# Varying an antibody against a Lentzea DUF4937 protein

The surface covered by the starting antibody Fv spanned a helical stretch, nearby strands and a loop of the target, a DUF4937 domain-containing protein from Lentzea, or possibly one domain of it.

Target: MLIKWVRCEVTDPAAFDRGQRGWGALAGLPGFLGQRGGWGEQGIAHVVAFWRSADDHAAFLAGPHDALAAAQRGTYGEIEVRLFEGDPALVASDLRCVTGEVVALEPSWTVPPAV

Starting antibody: VH: EVQLQQSGPELEKPGASVKISCMASGYTFEFYYINWVKQSNGKSLEWIGNIGPLSVKTRYNQKFKDKATLTVDKSSSTAYMQLKSLTSEDSAVYYCARTSFNDSPYQPFDYWGQGTSVTVSS VL: DIVMTQSPATLSVTPGDRVSLSCRASQSIGSYVHWYQQKSHESPRLLIKYNKPVDIPSRFSGSGSGSDFTLSINSVEPEDVGVYYCQNGYSDPLTFGSGTKLEIK

A model of the two together, with the target as the first chain:
């Protein structure tokens, strides 16, 4: 299973938050297994997404990703994305094992998988 | 329309330096990373590195870290690449190209400049 | 560094032919592969990202996963002449294949 970590150096927190609330369309995508996120230190936002496979994630990047991401462009100065192989069930809710710091979760950024 | 307009051809002597510009228009410069690519012999493509316009963070292909220096001027929406200590092996066409984020998995280069020919003569 | 190996180096075809251009990565890169077309005296143009077409004619398609990828053109047209490059989109350095030149015989 794939774990995707997005780290943003946020310049406009209110606009970033509004854009991050708009990712609900992920819930119906093939292979999407959920997403959580929140605030770290020093104006850093963390988003951790879970995908069944790299192929499902690549299909997302080729299709709907850019339209969904457009709402947050301009709200951060730097974005870094990393991929890990791992079991989403082993990732603690504070996301520290992925991000390297305790994340103050934002419930409105959570996107559950479709059931 | 998105455009990346590069500076004109350069003819230089061995040991000199050259600075190539890439002026962006038709989009918000700060939202995208600028990559640089070397094309040798009209075919071989090599990624040199990229720069983020807001953070000014750079990433370099290790092969080019002692050859190329990437900079930006946000006020003019322009990226620059300086090549130093030129040799004949630096003779190539150099492209700037845009991407939306700076790490794995990498987005493709969706728009390219027209290229800048650099010729190093003895 | 991930080596991207393209074959054949040159492919000579007749208009209307179905063609396949091969690209092999030296390690698994999933589906994180991109393809570009470069026509004579032009800069490269993005055709396929993550194995999927990017606003291009439907005759072009990408396939494969892991380390073996194919760009297919199901009915070649004269304007398709050029060099085609695959690119590793998985990790830096962002390596390209050596290109396949497509020409009309």

The light chain lay mainly along the helical stretch from A54 to D66, while heavy-chain loops reached R73, E78 and V81. The prefixes H: and L: mark the antibody's heavy and light chains, each numbered sequentially; unprefixed residues are the target's. All structures and changes in binding came from computation, not experiment. Each variant was compared with the template, the best design up to that point.

## 1. H:F101L

H:F101L, in CDR-H3, was predicted to be advantageous. Phenylalanine had rested against H65 and V81; leucine instead met Y76 and I79, and its backbone hydrogen-bonded to Y76. H:D103 gained a salt bridge and backbone hydrogen bond to K4, and H:R59 paired with E78. The smaller hydrophobic side chain probably let the loop settle differently. This variant became the template.

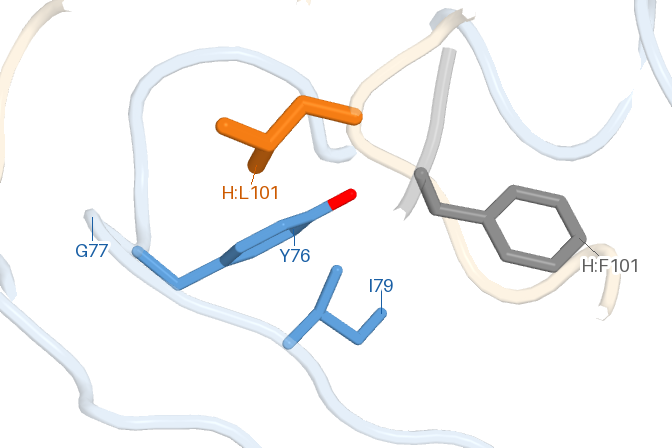
H:F101L near Y76, G77 and I79, with the old binder overlaid on the new pose: old side chain gray, new orange, target residues blue. In every panel, a dashed line is a polar contact in that particular model; a bond that most other predictions lack is treated as absent in the text.

## 2. H:S104D

H:S104D, further along CDR-H3, was predicted to be damaging. Serine's hydrogen bond to H65 gave way to aspartate lying against V81. Trading a polar partner for a charge beside a hydrophobic residue plausibly explained the cost, and serine stayed.

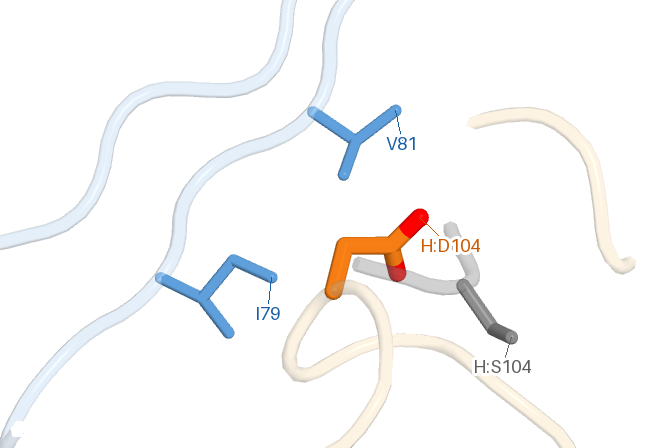
H:S104D beside I79 and V81, with the old binder overlaid.

## 3. H:G52D, H:L54V and L:Y50F

Together, H:G52D and H:L54V in CDR-H2 and L:Y50F in CDR-L2 were predicted to be severely damaging. Previously, H:G52 had grazed E78, H:L54 had contacted G77, and L:Y50 had covered A58, L61 and A62. The variant could not be placed reliably, so contacts offered no explanation, although aspartate might have repelled E78. The template stood.

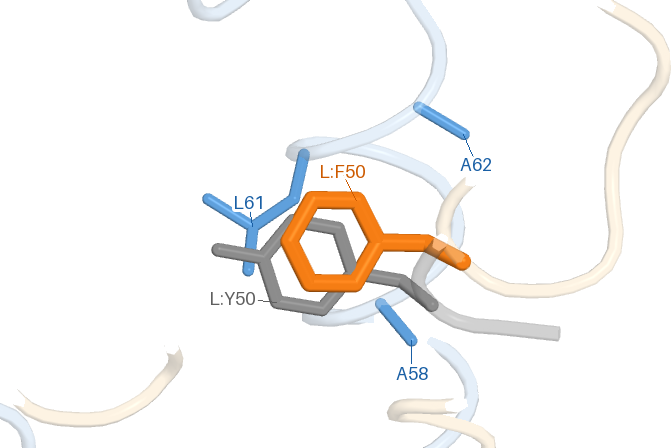
L:Y50F with A58, L61 and A62.

## 4. H:Y33S, H:L101S and L:G30I

Combining H:Y33S in CDR-H1, H:L101S and L:G30I in CDR-L1 was predicted to be highly damaging. Neither serine held a lasting contact, whereas tyrosine had hydrogen-bonded to E78 and the I79 backbone, and leucine had engaged Y76 and I79. The links to K4 also vanished. Isoleucine's contact with A54 apparently could not compensate, and all three were dropped.

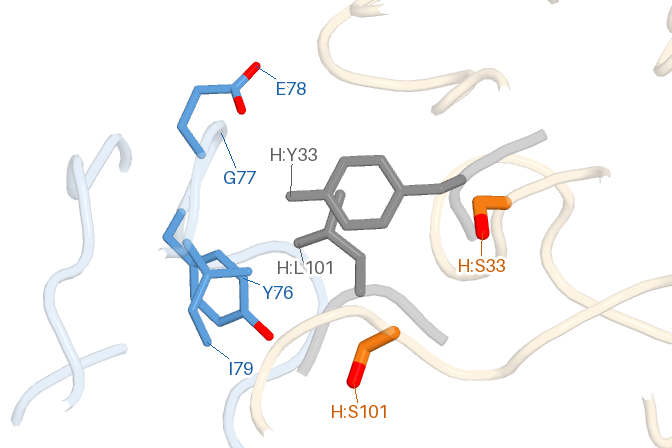
H:L101S and H:Y33S near Y76, G77, E78 and I79.

## 5. H:G52N and H:N102D

The pair H:G52N and H:N102D was predicted to be advantageous. Unlike glycine, the neutral asparagine hydrogen-bonded to E78 and the G77 backbone, although H:Y33 lost its bonds nearby. In CDR-H3, aspartate replaced glancing contacts with a salt bridge to R73 and contact with A69, despite approaching the like-charged D66. Either mutation could have driven the gain; both entered the template.

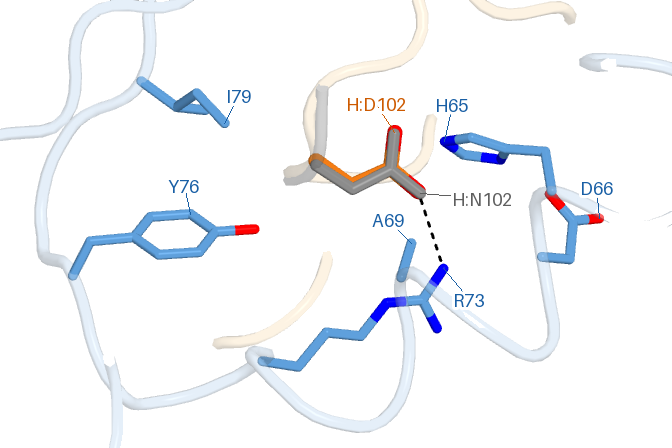
H:N102D among H65, D66, A69 and R73.

## 6. H:L101G and H:D103Q

For H:L101G with H:D103Q, both in CDR-H3, the predicted effect was severely damaging. Glycine surrendered leucine's hold on Y76 and I79. Aspartate had sat against K4, V6, W23 and H65, with a salt bridge to K4; uncharged glutamine merely brushed I79 and V81. The loop seemed to have lost two anchors at once, and the template was kept.

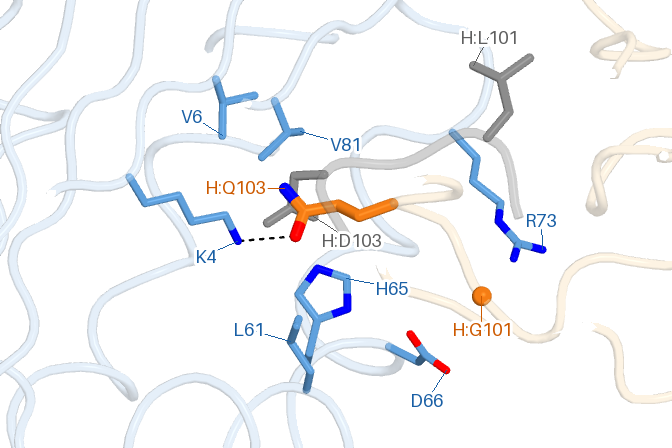
H:D103Q and H:L101G with K4, V6, H65, D66, R73 and V81.

## 7. H:P105K

On its own, H:P105K in CDR-H3 was predicted to be damaging. Proline had nestled against H57, L61, V81 and L83, but lysine scarcely reached V81. Although neighbours picked up V81 and L83, the loop's backbone bonds to Y76 and K4 disappeared. Proline, which was retained, probably both shaped the loop and suited this largely hydrophobic patch.

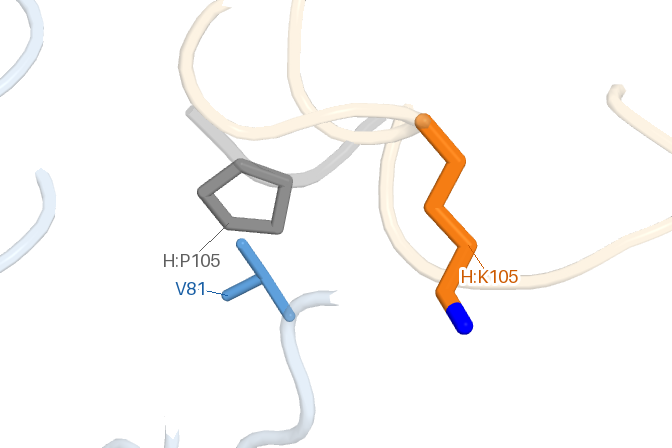
H:P105K beside V81, with the old binder overlaid.

## 8. H:F31D

H:F31D, in CDR-H1, was predicted to be tolerated, leaving binding about the same. Phenylalanine had touched R73 and G74; aspartate kept only R73, without forming a salt bridge. The aromatic ring therefore seemed dispensable, but with no clear gain the template was unchanged.

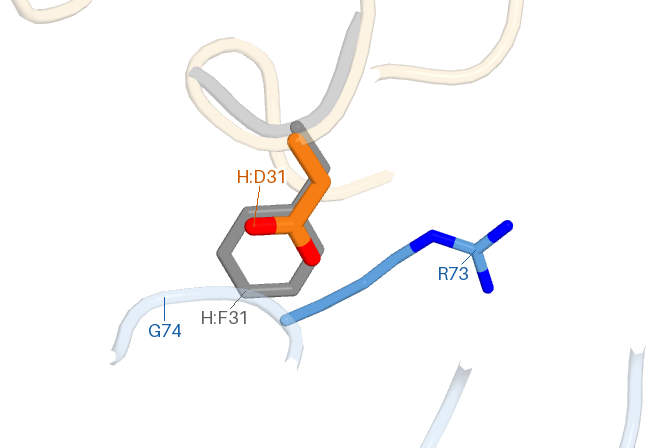
H:F31D next to R73 and G74.

## 9. H:Y32Q, H:Y33W and H:L101M

The combination of H:Y32Q, H:Y33W and H:L101M was predicted to be highly damaging. Glutamine lost tyrosine's hydrogen bond to R73, and tryptophan, like its predecessor, hardly met the target. Methionine left Y76 and I79 for H65, D66 and A69, while H:D103 lost its backbone bond to K4. CDR-H3 may have been displaced, though no single mutation could be blamed. None was kept.

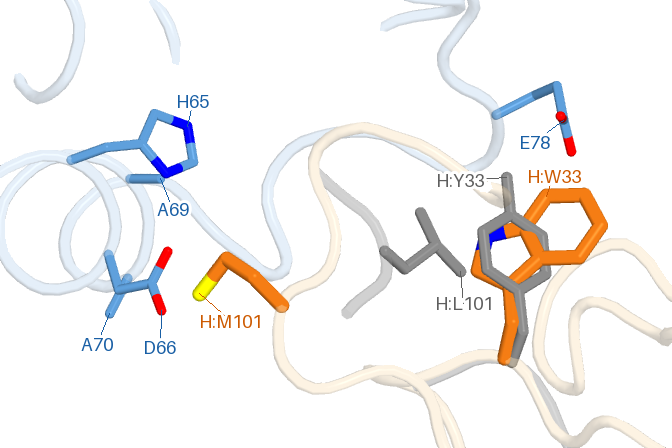
H:L101M and H:Y33W near H65, D66, A69 and E78, with the old binder overlaid.

## 10. H:S55L

In CDR-H2, H:S55L was predicted to be damaging. Leucine lay against G77 and E78 but could not reproduce serine's hydrogen bond to E78. H:Y33 regained a bond there, while H:Y32 lost its bond to R73. The carboxylate apparently favored a small hydroxyl neighbour, so serine remained.

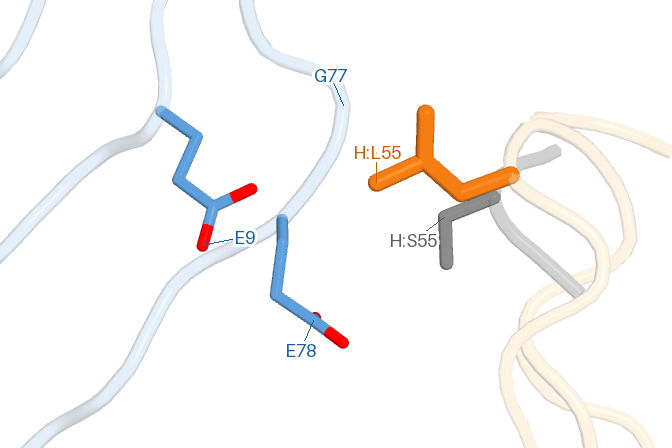
H:S55L with E9, G77 and E78.

## 11. H:S55I, H:S104Q and L:G30S

Introducing H:S55I, H:S104Q and L:G30S was also predicted to be damaging. Isoleucine contacted G77 and E78 without serine's hydrogen bond, and H:N52 lost its E78 bond too. Glutamine exchanged the H65 bond for contact with L61, while the light-chain position stayed marginal. A new salt bridge from H:K57 to E78 seemingly fell short of offsetting these losses, and the template stood.

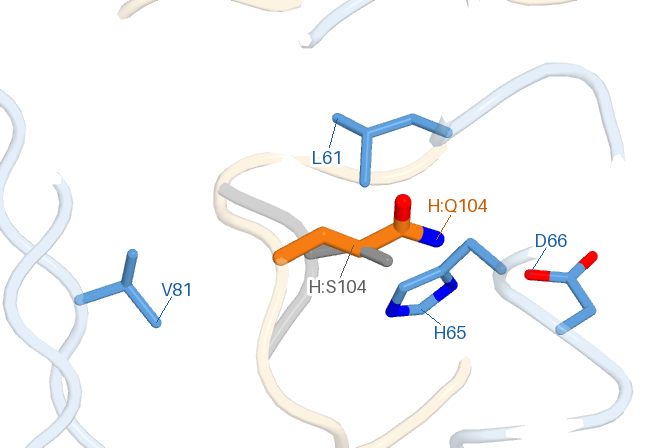
H:S104Q among L61, H65, D66 and V81.

## 12. H:D102E and L:Y32I

Pairing H:D102E with L:Y32I in CDR-L1 was predicted to be damaging. Glutamate preserved the R73 salt bridge, but H:D103 lost its own to K4, and H:S104 its bond to H65. Tyrosine had covered A54, A58, L61 and L83 and hydrogen-bonded to H57; isoleucine only skimmed L83. Either the longer acid or the missing ring could have been responsible. Both mutations were discarded.

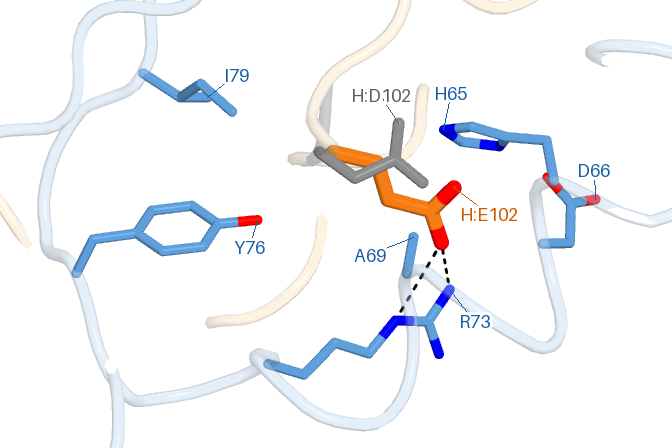
H:D102E near H65, D66, A69 and R73.

## 13. H:S104N, H:P105S and L:S31Y

H:S104N, H:P105S and L:S31Y were jointly predicted to be severely damaging. Both heavy-chain positions disengaged, giving up the H65 bond and proline's hydrophobic contacts, and the loop's backbone bonds to Y76 and K4 went too. In CDR-L1, tyrosine leaned on D55 and A58 but lacked serine's hydrogen bonds to D55. Both chains appeared to have loosened, and the template was retained.

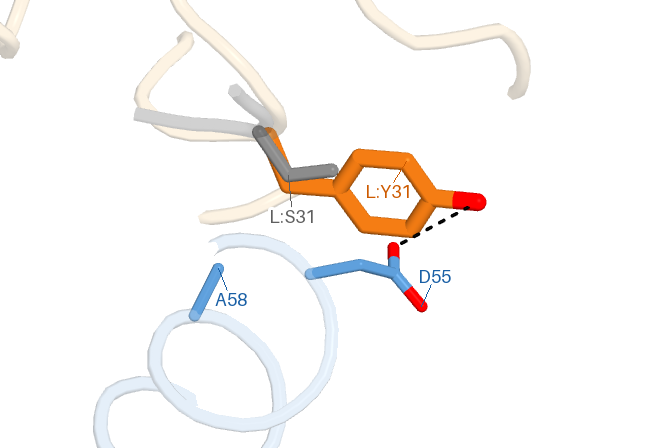
L:S31Y beside D55 and A58.

## 14. H:S100P, H:S104T and L:G30S

The set H:S100P, H:S104T and L:G30S was predicted to be advantageous. Threonine kept the hydrogen bond to H65 and added contact with L61, plausibly through its extra methyl group. The other two positions remained peripheral, though proline may have stiffened CDR-H3, and H:Y32 lost its bond to R73. Credit could not be divided, and all three were carried forward.

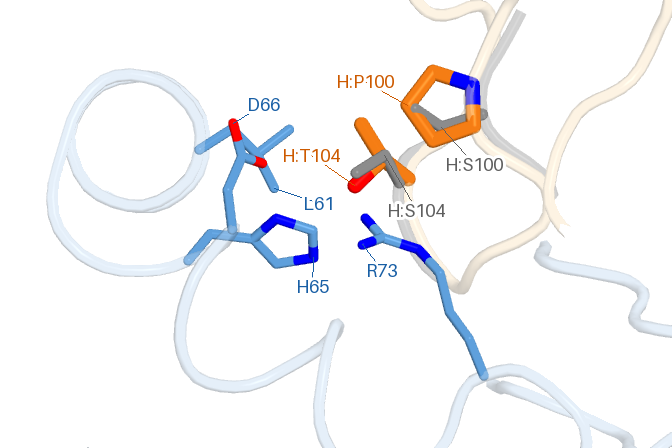
H:S104T and H:S100P with L61, H65, D66 and R73.

## What the predictions favored

Variant 14 was the best overall, with a confidently modelled interface and predicted binding far better than the start. It carried H:G52N, H:S100P, H:F101L, H:N102D, H:S104T and L:G30S.

Final antibody: VH: EVQLQQSGPELEKPGASVKISCMASGYTFEFYYINWVKQSNGKSLEWIGNINPLSVKTRYNQKFKDKATLTVDKSSSTAYMQLKSLTSEDSAVYYCARTPLDDTPYQPFDYWGQGTSVTVSS VL: DIVMTQSPATLSVTPGDRVSLSCRASQSISSYVHWYQQKSHESPRLLIKYNKPVDIPSRFSGSGSGSDFTLSINSVEPEDVGVYYCQNGYSDPLTFGSGTKLEIK

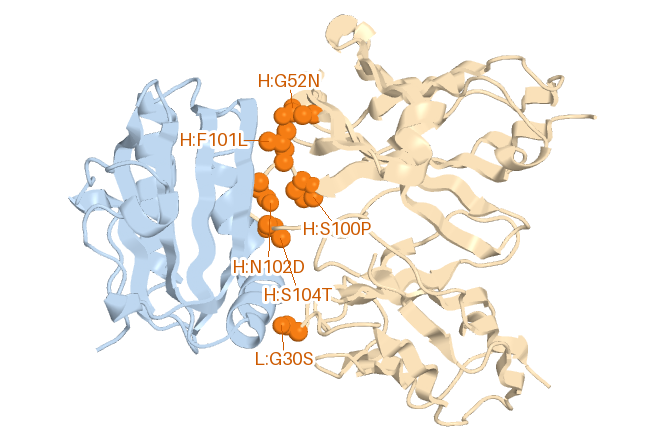
The whole final complex, target pale blue and binder pale orange, with side chains that differ from the start as orange spheres.

The predictions favored a closely fitted CDR-H3: leucine at H:101 against Y76 and I79, aspartates at H:102 and H:103 facing R73 and K4, a small hydroxyl side chain at H:104 for H65, and proline at H:105 over V81 and L83. Around E78, they favored neutral hydrogen-bond donors at H:52 and H:55. Along the helical stretch, the best design kept serine at L:31 for D55 and tyrosines at L:32 and L:50 over the alanines and L61.

The clearest things to avoid, each tested alone, were aspartate at H:104, lysine at H:105 and leucine at H:55. Other preferences rested largely on combined mutations and were less certain, including the caution against replacing H:L101 or H:D103. Across these predictions, a new nonpolar contact generally did not repay the loss of a well-placed hydrogen bond.